Substitutions in a nanobody against a DinB family protein

The target is a DinB family protein from unclassified Chloroflexota, possibly a single domain of it: MVARAGHRLRGAPTAGATMTKAGSTEADDLEQLLRGLQEAHESLVEALKGADQERFAEQDGGDSGKAIIERTSDDVNFYYGRLAARAISLPQPPCVQRADFSSLREAVAALQVAHRRFTNLLHDLTPKDLARQAADPELGSYTMRQILEMATSHYALRAQQLAEVQRGTAPAGS

The starting nanobody, numbered sequentially along its chain: QVQLVESGGGLVQAEGSLRLSCLVSGDTLRYNDVGWYRQAPGKQREFVARIWETGVTGYADSVRGRFTISKDNSKKTLYLQMGSLQPEDTAVYYCRLDGKRDYWGQGTQVTVSS

Backbone model:
């Protein structure tokens, strides 16, 4: 995350925590949101790389690692990318096929591609853009800040779900 | 096979309140995005509210501030609390599970009298 390497700035951890010290700025908020997003993505990728290949498609009374990561890729490609582009008036991303991964290696690569596609939409994002709103007739209305927070939280949730499935206990116990 | 069963519809006076429920089979409520749609006679089905897997909610502009979506994973139930109801809210309300396949309930009628 090249732009995030200059992190002299402090950001708020959440929208509700924006009552931070007077030294915080809109640029600090954007930088922290983008850093958090990248860190959550990287954490999920590392968890996936450490996952058991034999258990990737296994459904022990619940969801599988394969299903969890396929939904993650689809969420990024079809929901967060779509909402983000709408919020800043960019063209909608092209329609891609829903994920159906045959291997752990394919899932890792596809998730990284989906994330790169999503973050490419954010390249020219400015701090004022955080207040811009996507009004989607099927997904609802969200600010750019909310979209970034949602995507970050979703990556974290997926990493938790993956860890639960990979321990060999059914998700029903979690 | 996923089953969705709506209940709680009925006739209510304008400015009244109503709570819809949608019972979702299996563990699918926990792992999927779910929402409410509605269809008035002669109109296309329209989005009402959505709750994301993370718990984040989204609303159509026409119901924002009046309706609240929520879920209870332990009871496998999606809810729609509808307040300040108006005659234009009259419709059949459907719950939807947005997973790898779309699943729809049979609908429950809400009628708001003036």
């Amino acid at each position: 995350m090249v732009a995030r390497a200059g992190h002299r700035l402090r950001g708020a951890p959440t929208a509700g925590a924006t009552m931070t010290k007077a030294g915080s700025t809109e640029a600090d908020d954007l930088e922290q949101l983008l850093r958090g997003l990248q860190e959550a993505h990287e954490s999920l990728v590392e968890a996936l790389k450490g996952a058991d290949q034999e258990r990737f498609a296994e459904q022990d009374g619940g969801d599988s690692g394969k299903a969890i990561i396929e939904r993650t890729s689809d969420d990024v490609n079809f929901y967060y990318g779509r909402l983000a582009a709408r919020a800043i008036s960019l063209p909608q991303p092209p329609c891609v096929q829903r994920a159906d991964f045959s291997s752990l290696r394919e899932a890792v690569a596809a998730l990284q591609v989906a994330h790169r596609r999503f973050t490419n939409l954010l390249h020219d994002l400015t701090p004022k853009d955080l207040a811009r709103q996507a009004a989607d007739p099927e997904l609802g209305s969200y600010t750019m800040r909310q979209i970034l927070e949602m995507a970050t939280s979703h990556y974290a949730l997926r990493a938790q779900q993956l860890a639960e499935v990979q321990r060999g206990t059914a998700p029903a116990g979690s | 096979q996923v089953q969705l069963v709506e209940s709680g519809g009925g006739l209510v006076q304008a400015e009244g309140s109503l709570r819809l429920s949608c019972l979702v089979s299996g563990d699918t409520l926990r792992y999927n995005d779910v929402g409410w749609y509605r269809q008035a006679p002669g109109k296309q089905r329209e989005f009402v509210a959505r709750i994301w897997e993370t718990g984040v909610t989204g609303y159509a502009d026409s119901v924002r501030g009046r309706f609240t979506i929520s879920k209870d994973n332990s009871k496998k139930t999606l809810y729609l609390q509808m307040g300040s109801l108006q005659p234009e809210d009259t419709a059949v309300y459907y719950c939807r599970l947005d997973g790898k396949r779309d699943y729809w309930g049979q609908g429950t009628q809400v009628t708001v009298s003036s």

Every structure and binding outcome here is a computed prediction, with no affinity measurement behind it.

The first candidate, Arg50Met in the nanobody's CDR2, is expected to be a weaker binder than the starting design. Arginine packs against Leu139 in a strand of the target, and methionine does the same without the positive charge. The contacts do not explain the drop, and the starting design remains the running best.

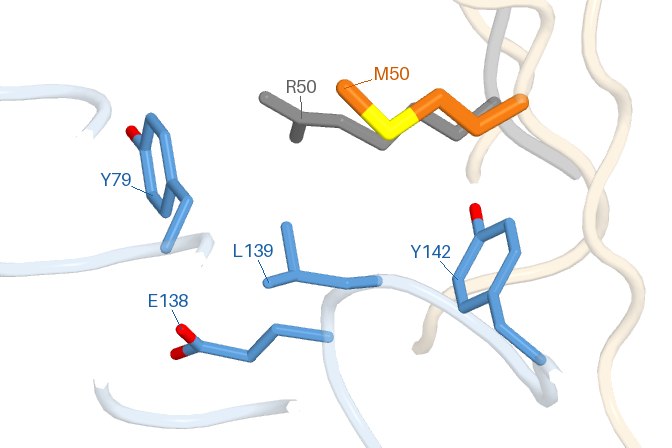
Arg50Met near target Tyr79, Glu138, Leu139 and Tyr142, with the old side chain in gray, the new one in orange and target residues in blue. Only one of the repeated predictions is pictured each time, with dashes for its possible hydrogen bonds; some don't hold up in repeat predictions, and the text doesn't count them.

Gly58Glu, also in CDR2, gives what is expected to be a much weaker binder. The glycine only grazes target Leu139 and Tyr142, and with glutamate the complex cannot be modelled with confidence. There may be too little room here for a long, charged side chain, although an uncertain structure cannot show that. Glycine stays.

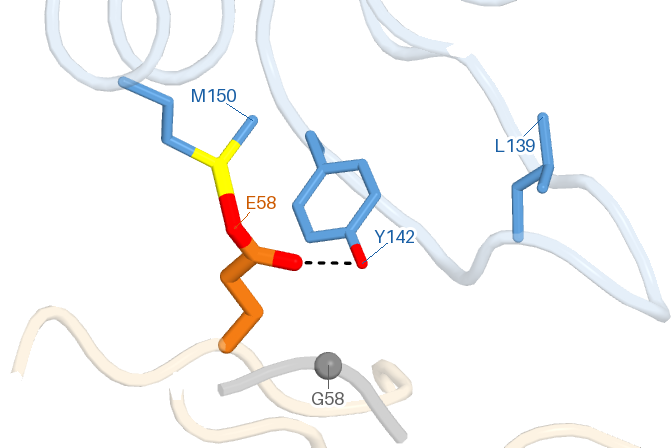
Gly58Glu with target Leu139, Tyr142 and Met150.

With Lys100Ser in CDR3, the nanobody is expected to be a stronger binder. Lysine forms a salt bridge with target Glu70 but also lies near the like charge of target Lys66, whereas serine makes no lasting contact. Elsewhere, the nanobody's Tyr31 gains packing on target Leu157, a backbone hydrogen bond to Arg158 and a hydrogen bond to Glu164, while its Glu53 loses a hydrogen bond to Gln161. Relief of repulsion and the better seating of Tyr31 may together outweigh the lost bonds. This candidate becomes the running best.

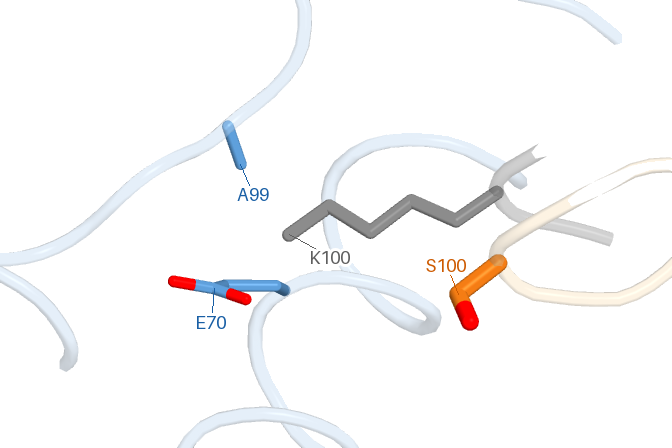
Lys100Ser with target Glu70 and Ala99.

Next comes Glu53Phe in CDR2, expected to bind more strongly than the running best. Glutamate packs on target Leu157 and forms a salt bridge with Arg158, but sits close to the negative Asp75. Phenylalanine lies against His154, Leu157 and Arg158 along a target helix, though the nanobody's Tyr31 stops packing on Leu157. A broad nonpolar side chain seems to suit this surface better than a charge with both a partner and a repelling neighbour. Phe53 joins Ser100 in the running best.

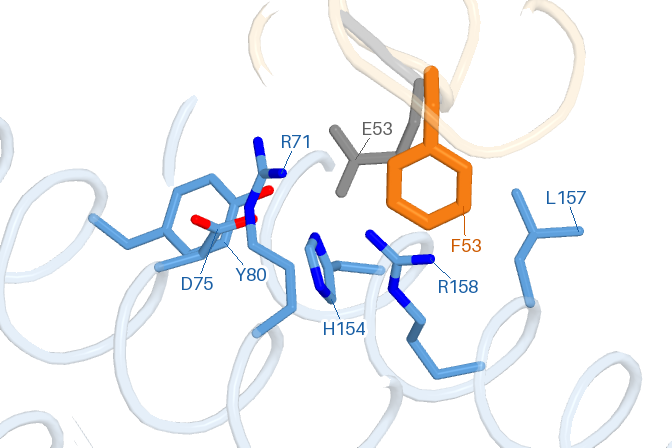
Glu53Phe with target Arg71, Asp75, Tyr80, His154, Leu157 and Arg158.

Arg50Lys is expected to make a far weaker binder. In the running best, Arg50 packs on target Leu139 despite lying near the positive Arg71. Lysine keeps the charge but hardly reaches Leu139. Charge alone evidently cannot stand in for arginine, whose reach and flat guanidinium group may matter. The substitution is dropped.

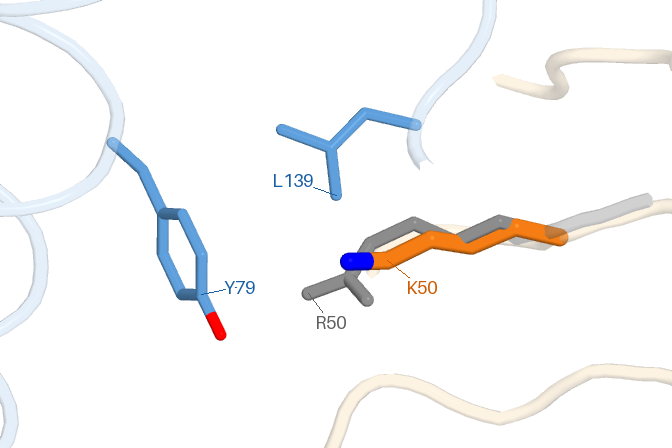
Arg50Lys with target Tyr79 and Leu139.

For Arg50Trp, the expectation is a much weaker binder as well. Tryptophan removes the like-charge pairing with target Arg71, but it also gives up the packing on Leu139 and finds no stable contact in return. Its rigid rings probably cannot follow the path of the flexible arginine, which is retained.

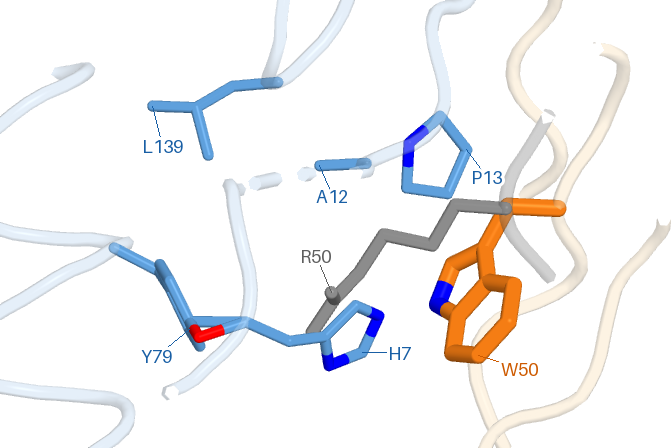
Arg50Trp with target His7, Ala12, Pro13, Tyr79 and Leu139.

Tyr31His, in CDR1, is expected to bind about as well as the running best. Histidine preserves the packing on target Gln161 and the backbone hydrogen bond to Arg158. It loses tyrosine's hydrogen bond to Glu164 and adds a backbone hydrogen bond to Arg71, an exchange that appears to balance out. With no clear gain, Tyr31 stays.

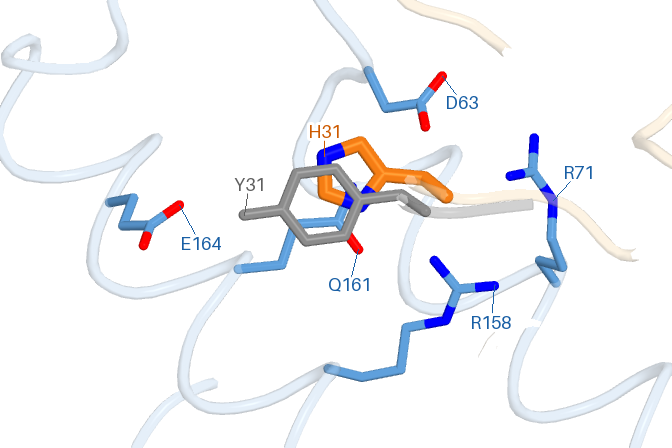
Tyr31His with target Asp63, Arg71, Arg158, Gln161 and Glu164.

Phe53Asp yields a candidate expected to be a far weaker binder. Where phenylalanine packs on target His154, Leu157 and Arg158, aspartate packs on the first two, hydrogen bonds to His154 and forms a salt bridge with Arg158. The nanobody's Val56 also loses its packing on target Tyr142. The new bonds look attractive, but they probably fail to repay the loss of nonpolar surface and the cost of stripping water from a carboxylate. Phe53 is kept.

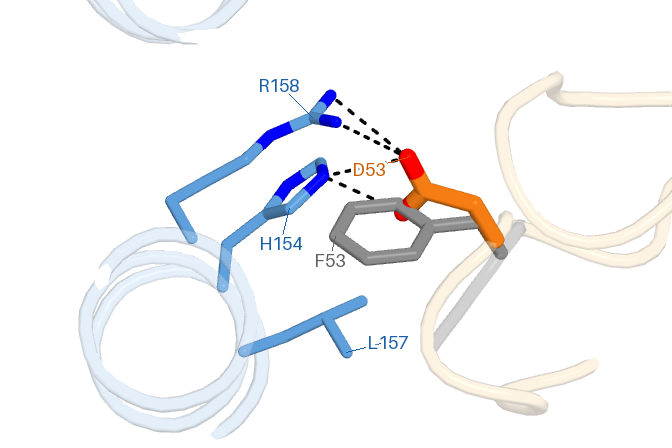
Phe53Asp with target His154, Leu157 and Arg158.

A much weaker binder is also expected from Phe53Ser. The small serine only brushes target His154 and Leu157, leaving the surface under the phenyl ring largely uncovered. A backbone hydrogen bond appears between the nanobody's Gly99 and target Arg98, but it apparently cannot compensate, and the running best is unchanged.

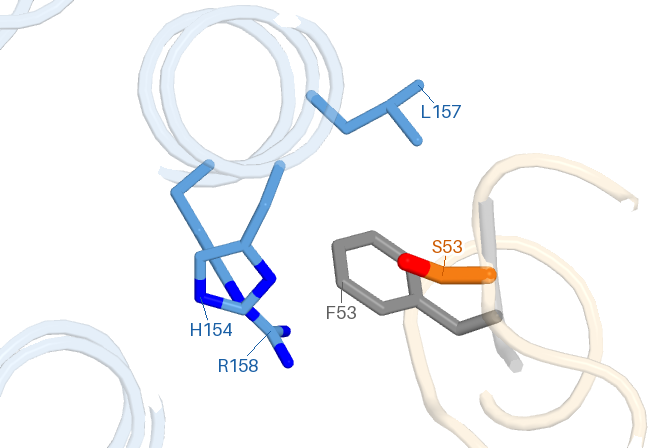
Phe53Ser with target His154, Leu157 and Arg158.

The Gly58Val candidate is expected to bind far more weakly. Valine packs on target Leu139 and Gly140, which glycine scarcely touches, and the nanobody shifts on the target. Its Tyr37 gains a hydrogen bond to target Glu138, but packing is lost between its Phe47 and Leu139, its Thr54 and Ser153, and its Val56 and Met150. The added bulk seems to lever established contacts apart, so valine is not adopted.

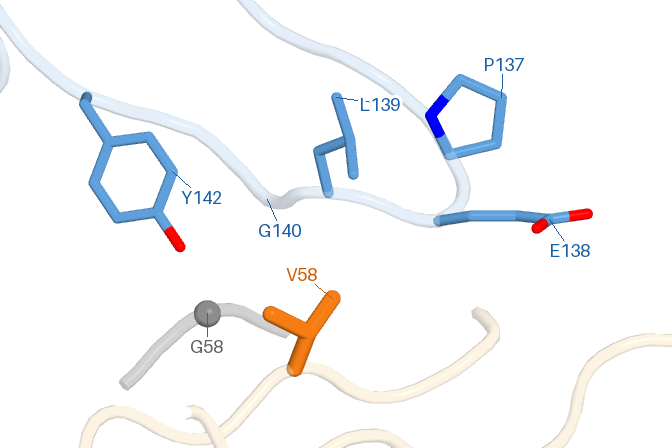
Gly58Val with target Pro137, Glu138, Leu139, Gly140 and Tyr142.

Gly58Asn is likewise expected to be a much weaker binder. Asparagine adds a hydrogen bond to the backbone of target Ser141, and the nanobody again moves. Its Tyr31 now packs on target Leu157, its Tyr37 packs on Glu138, its Arg50 hydrogen bonds to the Leu139 backbone, and its Asp33 escapes the like charge of Asp75. However, its Trp52 no longer packs on target Tyr79 or Leu139, which may be the greater cost. Charged, nonpolar and polar replacements all fare badly, suggesting that the fit depends on having no side chain here. Gly58 remains.

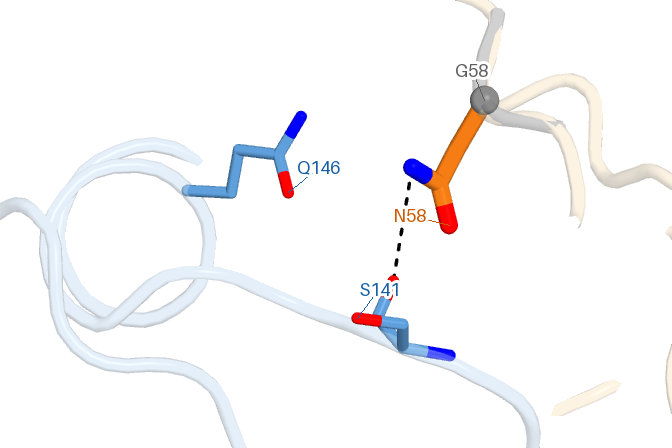
Gly58Asn with target Ser141 and Gln146, the old binder superimposed on the new pose.

Arg50Met, now made alongside Phe53 and Ser100, is expected to be a far weaker binder than the running best. Arginine's packing on target Leu139 gives way to a complex with no reliable placement, so no methionine contacts can be read from it. The substitution is unfavorable in both backgrounds, more so in this one, and is set aside.

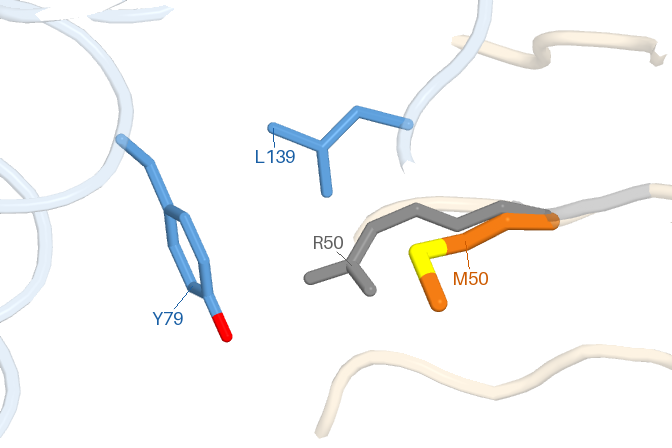
Arg50Met with target Tyr79 and Leu139, the variant superimposed on the earlier design's pose.

Phe53Ile leaves the expected binding strength about the same. Isoleucine packs on target His154 but lacks phenylalanine's contacts with Leu157 and Arg158, while the nanobody's neighbouring Thr54 gains packing on target Met150. This suggests that nonpolar bulk matters more at position 53 than an aromatic ring does. The running best keeps phenylalanine.

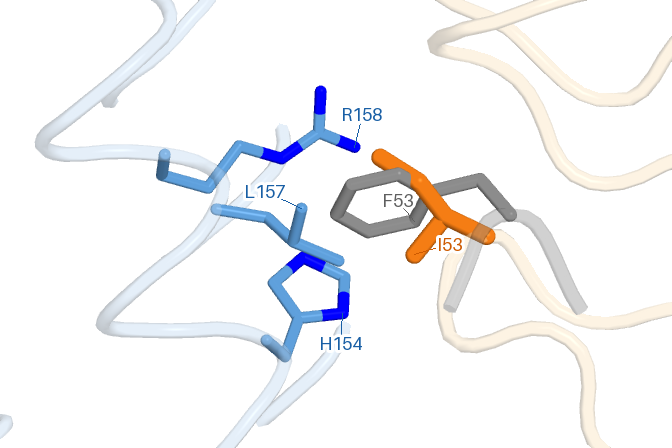
Phe53Ile with target His154, Leu157 and Arg158.

With Phe53Asn, the candidate is expected to be a much weaker binder. Asparagine packs on target Leu157 and replaces the packing on His154 with a hydrogen bond, but loses Arg158. The nanobody's Arg50 also gains a hydrogen bond to the backbone of target Glu138. Since this neutral amide fares poorly just as aspartate does, the likely problem is a short polar side chain, whatever its charge. It is not carried forward.

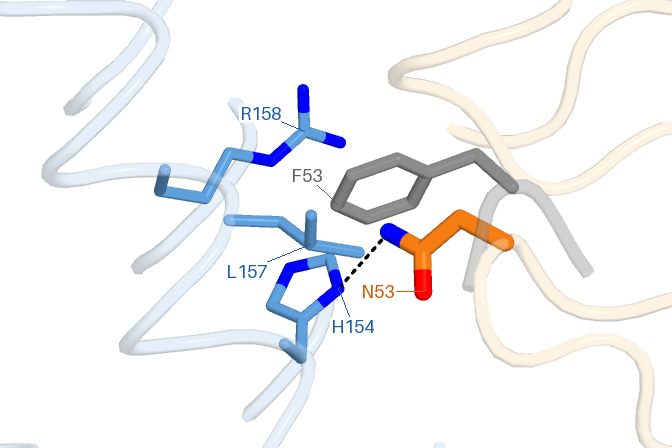
Phe53Asn with target His154, Leu157 and Arg158.

Expected binding also falls sharply with Phe53Thr. Threonine packs on target Leu157 but gives up His154 and Arg158. It is branched like isoleucine, yet smaller and polar, so the contrast between them again points to hydrophobic bulk. Phe53 stays in place.

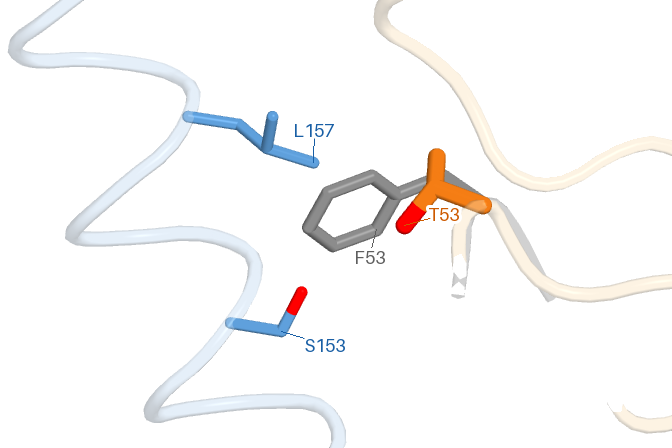
Phe53Thr with target Ser153 and Leu157, the old binder superimposed on the new pose.

Tyr59Met in CDR2 is expected to be neither a stronger nor a weaker binder. Tyrosine only skims target Gly140 and Ser141, and methionine skims Gly140 alone. Unlike the adjacent Gly58, this position appears to sit at the margin of the interface and to tolerate change. Tyrosine is retained.

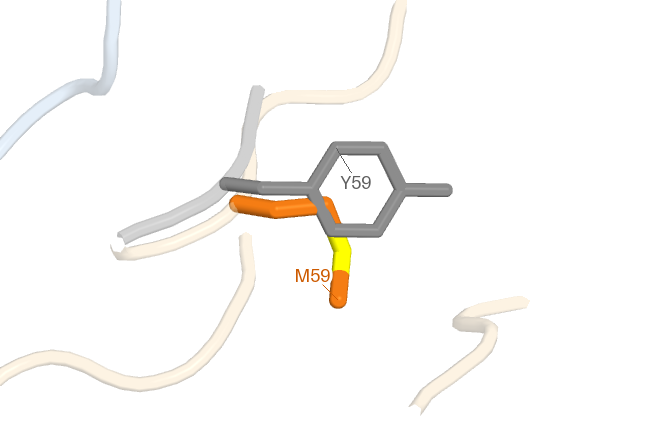
Tyr59Met, with no target residue close enough to be drawn.

Val56Phe, in the same loop, is expected to give a stronger binder. Valine packs on target Tyr142 and Met150. Phenylalanine keeps Met150 and trades Tyr142 for Glu149, on the same helix as the methionine. The larger ring plausibly covers more of Met150 and of the nonpolar stem of Glu149. This candidate becomes the running best, with Phe53 and Ser100 carried along.

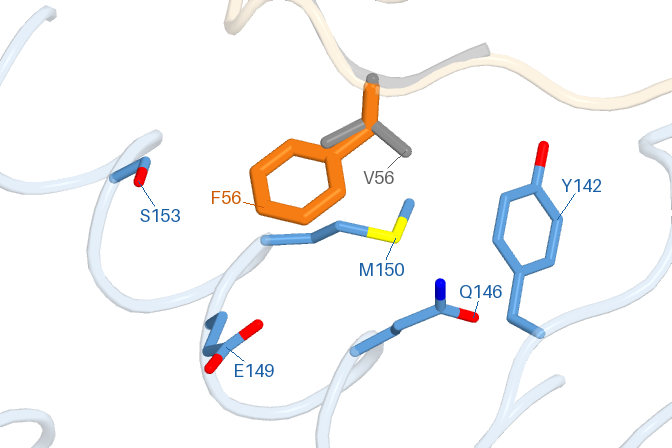
Val56Phe with target Tyr142, Gln146, Glu149, Met150 and Ser153.

Ser100Gly in CDR3 is expected to bind about as strongly as the running best. Serine makes only glancing contact with target Ala67 and Arg71, and glycine with Arg71 and Arg98. The earlier gain at this position therefore probably comes from removing lysine, with little owed to the serine hydroxyl. Ser100 stays.

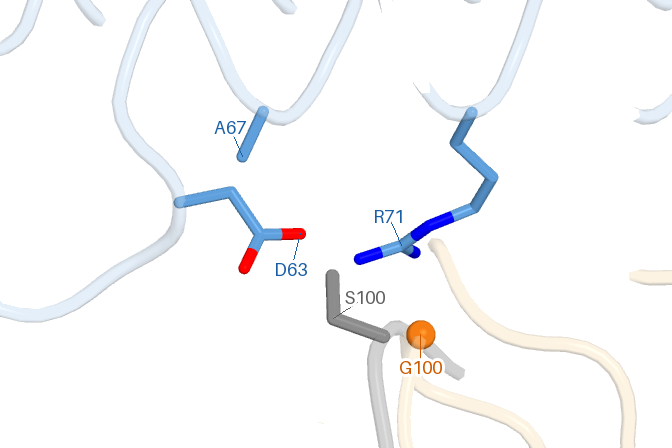
Ser100Gly with target Asp63, Ala67 and Arg71.

The best design overall combines Glu53Phe, Val56Phe and Lys100Ser. It is expected to be a much stronger binder than the starting nanobody, and its interface is modelled with confidence.

Its sequence is: QVQLVESGGGLVQAEGSLRLSCLVSGDTLRYNDVGWYRQAPGKQREFVARIWFTGFTGYADSVRGRFTISKDNSKKTLYLQMGSLQPEDTAVYYCRLDGSRDYWGQGTQVTVSS

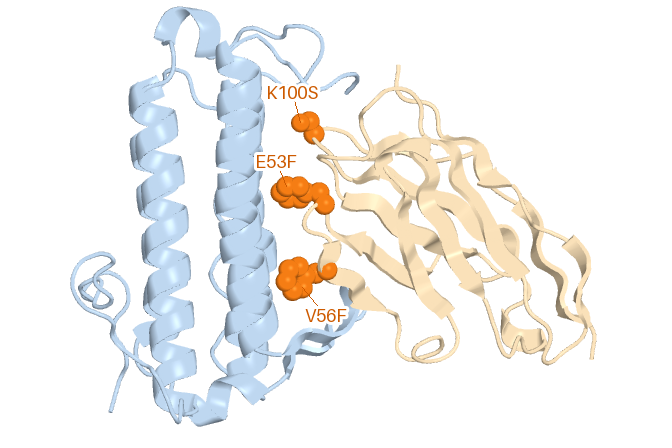
The whole final complex, with the target in pale blue, the nanobody in pale orange and the side chains that differ from the start as orange spheres.

Against this target, the predictions favor an interface built around nonpolar packing by CDR2. Position 53 of the nanobody does best with a sizeable hydrophobic side chain, phenylalanine or isoleucine, facing the helix that bears target His154, Leu157 and Arg158. At position 56, phenylalanine is preferred to valine over target Glu149 and Met150. Between them, the nanobody's Thr54 packs on target Ser153, His154 and Leu157. Its Trp52 packs on target Tyr79, Tyr80, Leu139, Tyr142 and Met150 and hydrogen bonds to Tyr142. Outside CDR2, its framework Phe47 covers target Glu138 to Gly140, and its Asp98 hydrogen bonds to target Tyr79. These last four nanobody residues are never substituted, so their importance is inferred from contacts alone.

The predictions also favor keeping the nanobody's Arg50 against target Leu139 and its Gly58 beside the same strand. Position 100 is better served by a small uncharged residue than by lysine, position 31 accepts tyrosine or histidine against target Gln161, and position 59 accepts tyrosine or methionine. They argue against replacing Arg50, adding a side chain at 58, or placing a short polar or acidic residue at 53, even when that brings a new hydrogen bond or salt bridge.